The target is an SH3b domain-containing protein from Sphingomonas.

Target sequence: MMRAGPGRNYPGVWLYKRRDLPIRVVKTYPNWRMIEDPDGTRGWMLVSLLSDRRTAIVKKGEARPIHAKADQSSRVRYNAEQGVVGRIEHCSGGWCHIAIGKREGYIRISDIWGVSDGETVD

Starting binder: QRYASLEVRSVFLSAETERLLRRRLRDAGLADVEIREYLDEDGRIVAAFNPDESDRPEVERIIAEAR

This is the structural model for those sequences.
């Protein structure tokens, strides 16, 4: 449950039923975090409802290519539909290695939400 | 300001399950609960809900029964 404030006495806003949905932590309070979801909605969640596991969601619009290498000219293995969530294994140089179920490959950071521009993840 | 992820259980919705869920919400007087939809790797729909705090236990029960 996302809440309007950092406490169980604040009203609930969203009840999430999506494991691994990426979020951004924007403020901290003992046992609580203000998070931002992929739709830009902000609210407070218990730390026990969050994981440090890195994930990302494919941005809205056209399906985004997932490549064999961190290189625009490399073979496209798959096309990922908007709203698909994958686990981030590592990122550098504007690319992330992402795992979506049993499929894996390289996606541009600009095609996903859950990784900052220029961020190295590993 | 760092990225992380949710540690919650997913609820998967087929078109039939979603129709049943919305009908049961309506019958319980909860038709105005907003539902956001996301996709998994197999194209199944997963959701988030915006119930009022007093309605949360009933909404959770309806979700569990519709699965």
């Amino acid at each position: 449950m996302m809440r309007a404030g950092p406490g169980r006495n604040y009203p609930g806003v969203w009840l999430y039923k999506r494991r691994d949905l990426p979020i951004r932590v924007v403020k901290t309070y003992p046992n609580w975090r203000m998070i931002e979801d992929p739709d830009g909605t902000r609210g407070w969640m218990l730390v026990s409802l969050l994981s440090d596991r890195r994930t990302a969601i494919v941005k809205k619009g056209e399906a985004r290519p997932i490549h064999a290498k961190a290189d625009q000219s490399s073979r496209v293995r798959y096309n990922a539909e908007q709203g698909v969530v994958g686990r981030i294994e590592h990122c550098s140089g504007g690319w992330c290695h992402i795992a979506i179920g049993k499929r894996e490959g390289y996606i541009r950071i600009s095609d996903i939400w859950g990784v900052s521009d220029g961020e190295t993840v590993d | 300001q760092r990225y992380a992820s949710l540690e919650v259980r997913s609820v998967f919705l087929s078109a039939e399950t979603e129709r049943l869920l919305r009908r049961r919400l309506r019958d319980a007087g909860l038709a105005d609960v907003e539902i956001r939809e996301y996709l998994d790797e197999d194209g199944r729909i997963v959701a988030a809900f915006n119930p009022d705090e007093s309605d949360r236990p009933e909404v959770e029960r309806i979700i569990a029964e519709a699965r």

All structures and binding outcomes here are computed predictions, untested by experiment.

## Mutant 1

Y3W and A4G alter the binder's first strand, where Y3 lies against target R24, R54 and W113 through S116, and A4 pairs backbones with target I23. Predicted affinity is similar, so the starting design remains the incumbent, the best so far. W3 adds contact with target I23 and a hydrogen bond to S116, while G4 keeps the pairing, which needs no side chain.

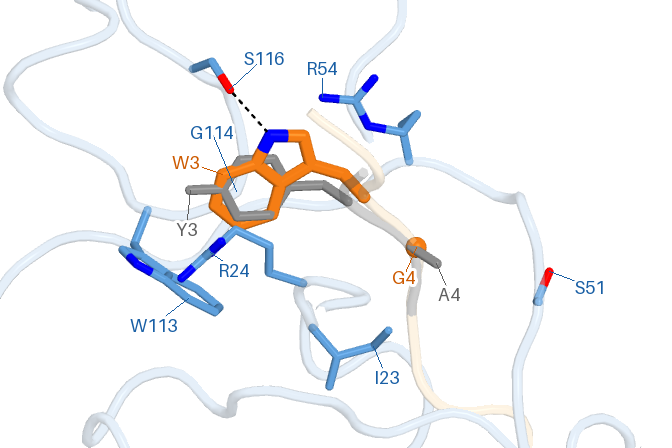
Y3W and A4G, with old side chains gray, new ones orange, and target residues including I23, R24 and W113 blue. These views use one predicted model apiece and draw its polar contacts as dashes; the description keeps to bonds found in a majority of the models.

## Mutant 2

A4L comes with R9P, at a loop residue grazing target K17 through R19, and N50R, at a third-strand residue touching target W14. The modelled complex is tighter, making this the incumbent. L4 reaches target I23, V25, L50 and S51, R50 adds target V13, and P9 stays peripheral. Extra buried surface or a stiffer loop may help, but no swap is isolated.

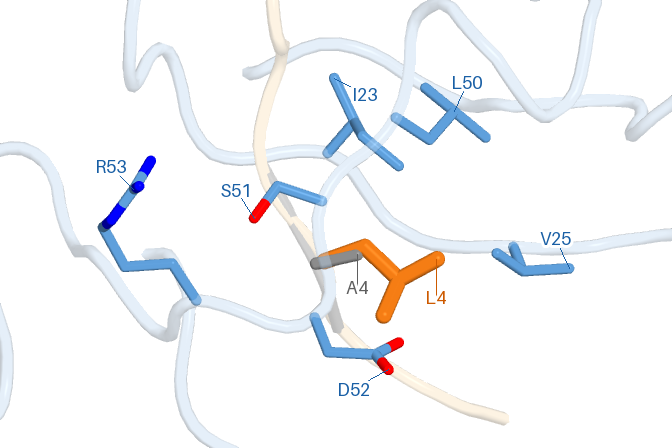
A4L beside target I23, V25, L50 and S51.

## Mutant 3

Y3W returns beside target R24 and W113, now with V46L, where the third strand meets target R18. The predicted effect is favorable, and both swaps are kept. W3 again gains target I23 and the S116 hydrogen bond, while L46 stays against target R18. Either larger side chain may pack more fully.

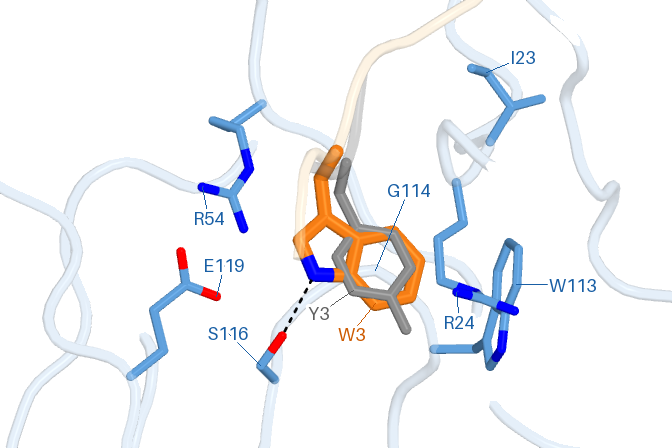
Y3W among target I23, R24, W113 and S116.

## Mutant 4

P51L replaces a loop proline that only brushes target G12 and L15. The computed verdict is beneficial, and the swap is kept. L51 rests on target L15 and forms a backbone hydrogen bond with V13, while the binder's second helix gains contacts. Leucine has the backbone NH that proline lacks, which plausibly extends the strand pairing.

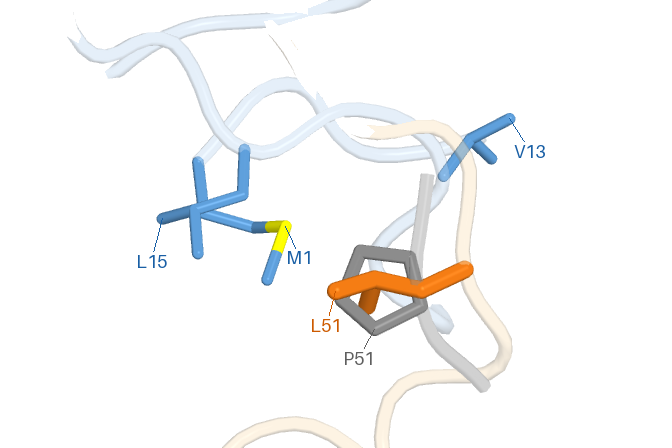
P51L near target M1, V13 and L15.

## Mutant 5

R2K changes a first-strand residue that touches target V25 and forms a salt bridge with D52. L46I and R50Y change the contacts with target R18 and W14. Predicted association is strongly disfavored, and the incumbent stays. No reliable bound arrangement emerges, so the contacts cannot identify a culprit.

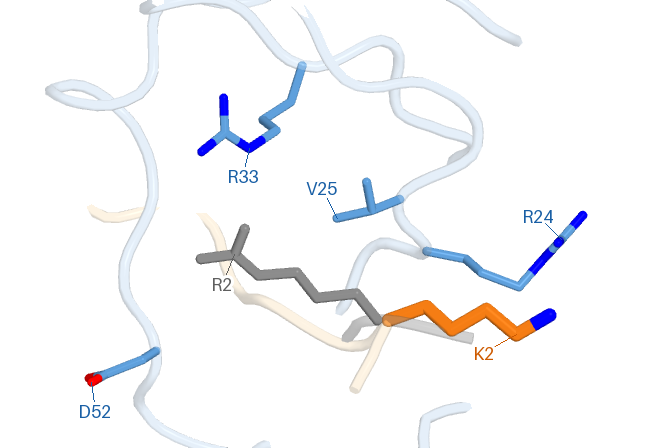
R2K near target V25, R33 and D52.

## Mutant 6

L4G removes the side chain lying against target I23, V25 and L50 through D52. The prediction classes it as affinity-neutral, so L4 stays. G4 retains only the backbone bond to target I23, suggesting that the leucine's packing contributes little.

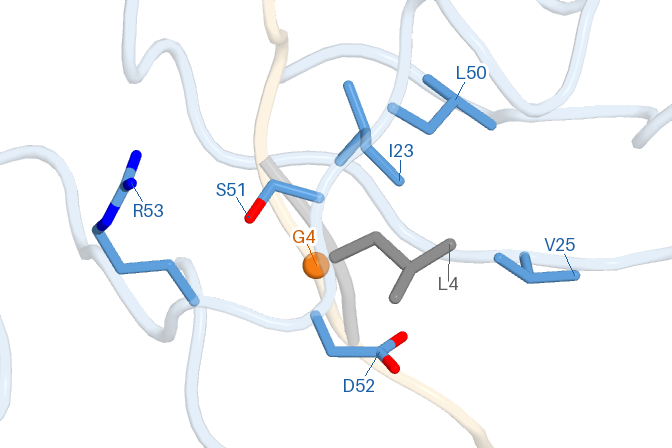
L4G beside target I23, V25 and L50.

## Mutant 7

E7H replaces a loop glutamate that forms salt bridges with target R19 and R53 but sits near acidic D20. Expected affinity is similar, and E7 stays. H7 hydrogen-bonds to target R19 and still touches L49 and L50. Relief from repulsion may offset the lost attraction.

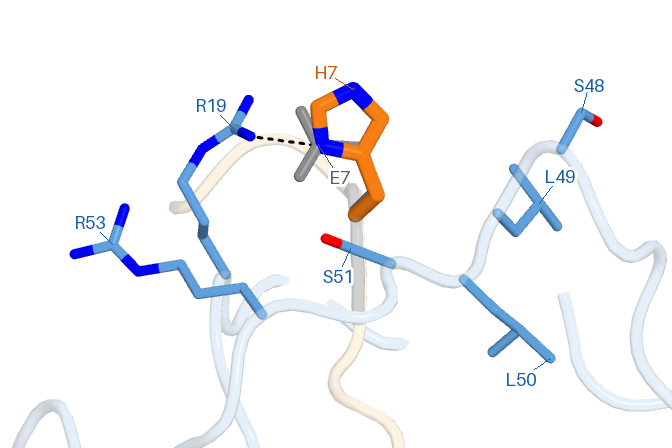
E7H near target R19, L49 and R53.

## Mutant 8

W3P removes the aromatic ring lying against target R24, R54 and W113. The modelled complex is likely no different in strength, and W3 stays. P3 touches target V25 and L50 instead. Binder R2 loses its backbone bond to target V25 while binder L4 gains one to target S51, so the strand apparently compensates by shifting.

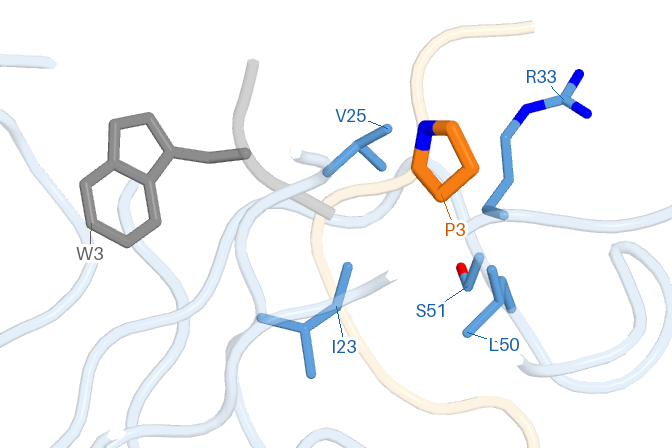
W3P near target V25 and L50, with the old binder laid onto the new pose.

## Mutant 9

L4G returns with L6W and E60Y. First-strand L6 nestles among target Y16, L21, I23 and M45, while second-helix E60 touches target L15 and forms a salt bridge with K17. The predicted effect is severely detrimental, and the incumbent holds. The binder has no dependable placement. Tryptophan may overfill the hydrophobic pocket, but E60Y could also be responsible.

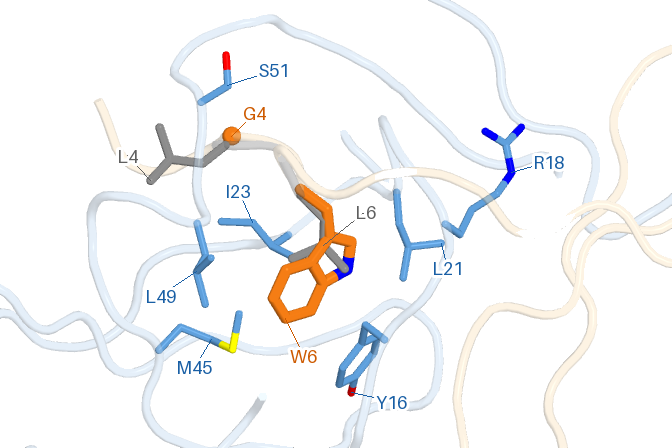
L6W and L4G near target Y16, L21, I23 and M45.

## Mutant 10

E7D, V11E and L51Y change loop residues contacting target R19, K17 and V13, respectively. The computed verdict is detrimental, and none is kept. D7 still pairs with target R19, and E11 gains a salt bridge to target K17 as binder E60 loses its own. Y51 loses the backbone bond to target V13, and binder E53 its bridge to target R3. These losses may outweigh the gain.

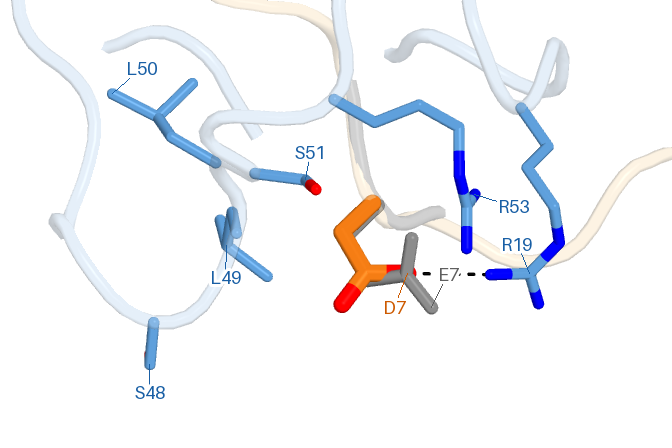
E7D near target R19, L49 and R53.

## Mutant 11

E60Y alone replaces the glutamate beside target L15 and K17. Predicted association is strongly disfavored, so E60 stays. Y60 touches target M1 and L15 but cannot form the salt bridge, and binder E53 loses its hold on target R3 and G12. The charge pair probably helps position the whole helix.

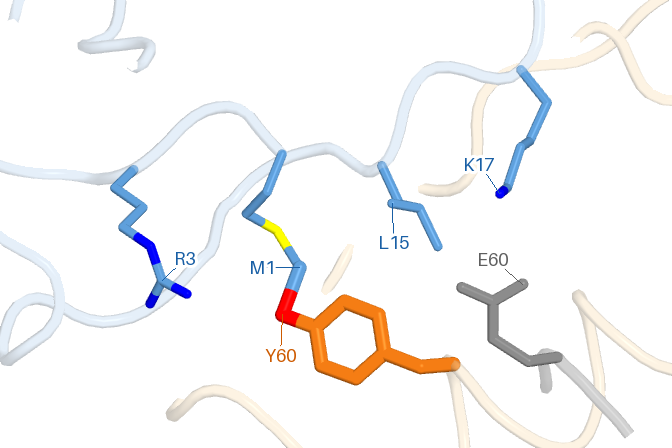
E60Y near target M1, R3, L15 and K17.

## Mutant 12

L51M changes the loop residue that bonds to target V13 and rests on L15. It is classed as affinity-neutral in the prediction, and L51 stays. Methionine keeps both interactions, presumably because it offers the same backbone and a similarly sized hydrophobic side chain.

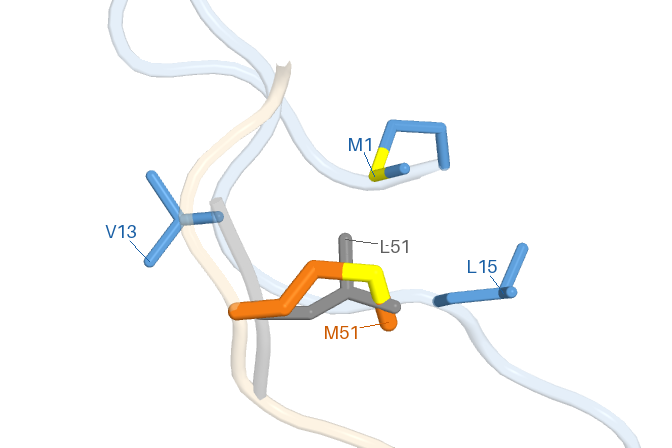
L51M near target M1, V13 and L15.

## Mutant 13

R2Y joins L4G and L13F. R2 pairs with target D52 but lies near positively charged R33, while the binder's loop residue L13 has no lasting target contact. Predicted affinity is higher, and all three swaps enter the incumbent. Y2 hydrogen-bonds to target R33 and keeps V25, G4 keeps its backbone bond, and F13 stays off the interface. Since L4G alone appears neutral, relieved repulsion at position 2 is a plausible cause, though L13F may contribute.

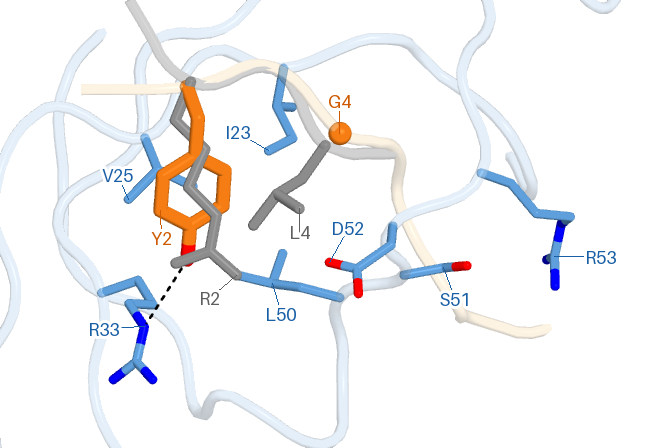
L4G and R2Y near target I23, V25, R33 and D52.

## Mutant 14

G4A adds a methyl group where only the backbone meets target I23. The modelled complex is about as tight as the incumbent's, so G4 stays. A4 now rests against target I23, again suggesting that packing here matters little.

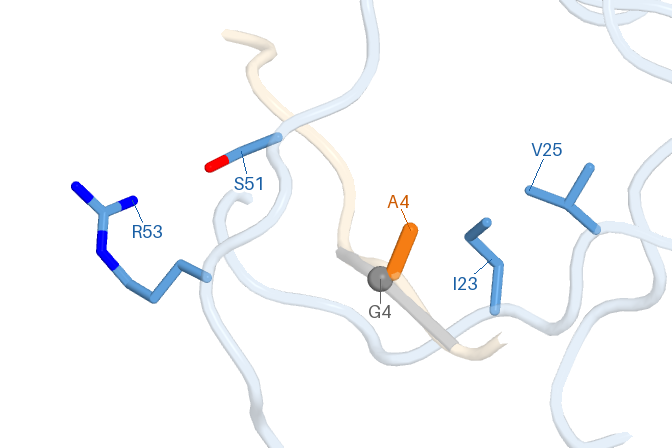
G4A beside target I23 and V25.

## Mutant 15

S5V and E7L replace polar residues. First-strand S5 hydrogen-bonds to the backbone of target S51 and R53, and E7 pairs with target R19 and R53. The predicted effect is severely detrimental, and neither swap is kept. No convincing complex emerges, perhaps because hydrophobic side chains leave this polar patch without partners.

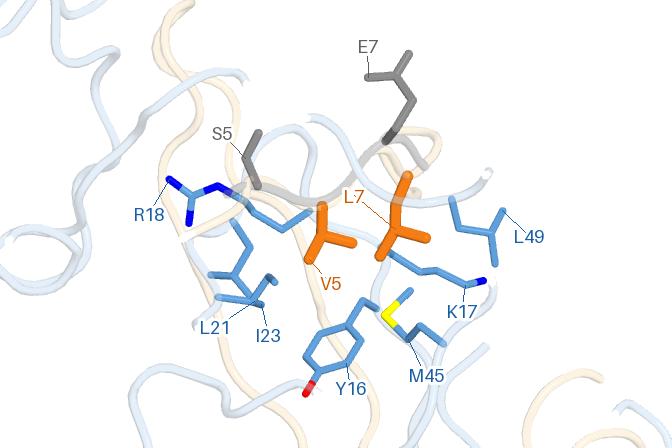
S5V and E7L, shown with target Y16, L21, I23 and L49.

## Mutant 16

R36L comes with E41D and E60D. Second-strand R36 lies on target W14, forms salt bridges with D37 and D39, and hydrogen-bonds to T41. The binder's loop residue E41 touches target I100 and G101, and binder E60 pairs with target K17. The computed verdict is strongly detrimental, leaving the incumbent in place. The binder's placement becomes uncertain, possibly through lost charge at position 36 or shorter reach at 60.

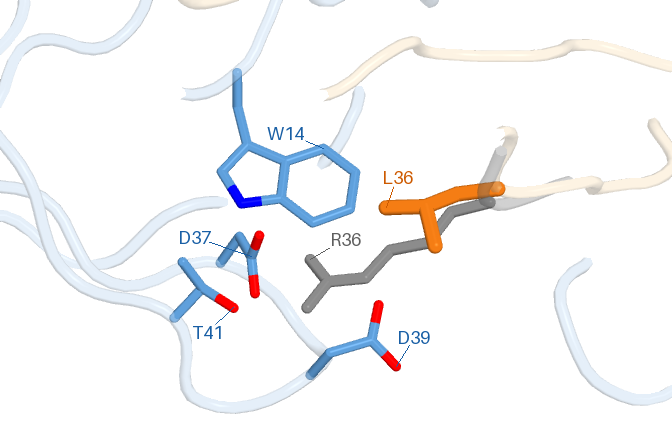
R36L near target W14, D37, D39 and T41, with the mutant laid onto the earlier design's pose.

## Mutant 17

F49T changes a third-strand residue that pairs backbones with target L15 and leans on K17. Predicted association is strongly disfavored, and F49 stays. There is no trustworthy pose to inspect, but threonine may be too small to cover the lysine's hydrocarbon stem or support the binder's fold.

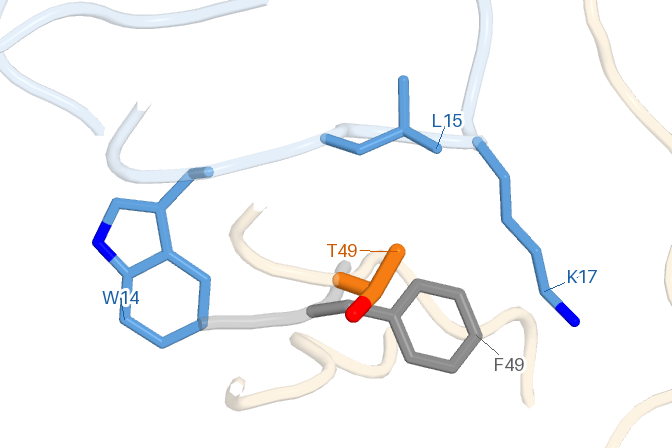
F49T near target W14, L15 and K17.

## Mutant 18

E18M alters a first-helix residue with no persistent target contact. The prediction classes it as affinity-enhancing, and it joins the incumbent. M18 also stays off the interface, and binder L39 loses a backbone hydrogen bond to target R18. The contacts do not explain the gain.

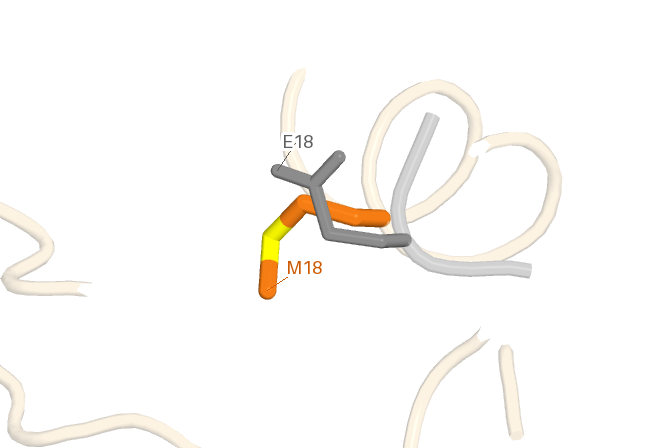
E18M, with no target residue close enough to draw.

## Mutant 19

G4Y, V11E and R36I change residues that contact target I23, K17 and the acidic pair D37 and D39, respectively. Predicted affinity is far lower, and the incumbent stands. No credible bound structure results. Losing the arginine's salt bridges is a plausible cause, although position 36 is never changed alone.

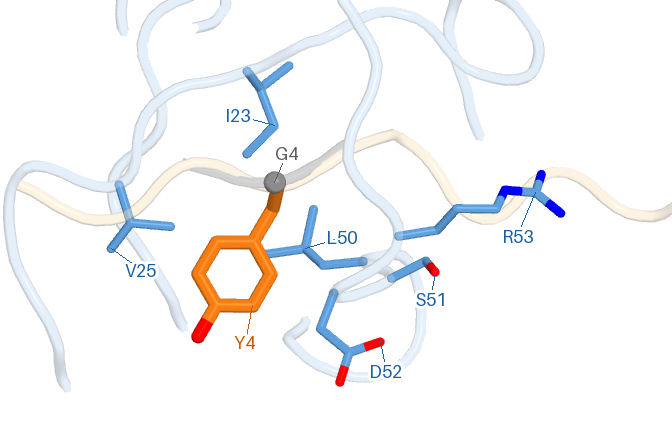
G4Y near target I23, V25 and L50.

## What the predictions favor

The last incumbent is the best overall, carrying R2Y, Y3W, A4G, R9P, L13F, E18M, V46L, N50R and P51L. Its interface is confidently modelled and predicted to be far better than the starting one.

Final binder: QYWGSLEVPSVFFSAETMRLLRRRLRDAGLADVEIREYLDEDGRILAAFRLDESDRPEVERIIAEAR

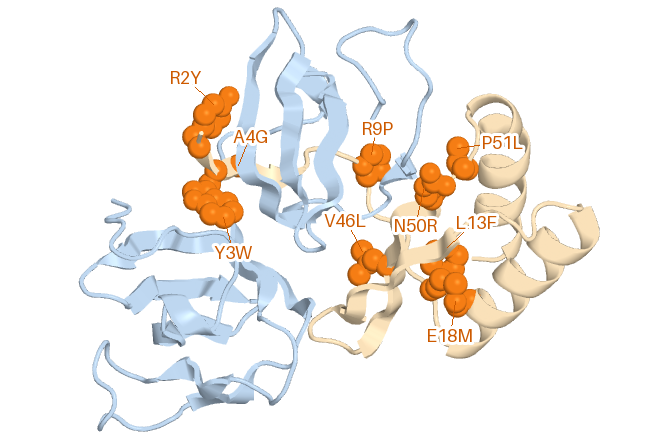
The final complex, with the target pale blue, the binder pale orange, and side chains that differ from the start as orange spheres.

The predictions favor a binder that pairs backbones with the target along two stretches: its first strand with target D20 through V25, and its third strand and following loop with target V13 through K17. At binder position 51, leucine or methionine sustains that pairing, which is absent in designs with proline or tyrosine.

Among binder side chains, single swaps most clearly support phenylalanine at 49 and glutamate at 60, both against target K17, and, for unclear reasons, methionine at 18. Combined swaps more tentatively favor leucine at 6 in the hydrophobic pocket, arginine at 36 facing the target's acids, polar residues at 5 and 7, and tyrosine at 2 beside target R33. Binder positions 3 and 4 are more forgiving: the first accepts tryptophan or proline, and the second glycine, alanine or leucine.

The predictions argue against replacing the binder's F49 with a small polar residue, giving up the salt bridges of R36 or E60, or making positions 5 and 7 hydrophobic together.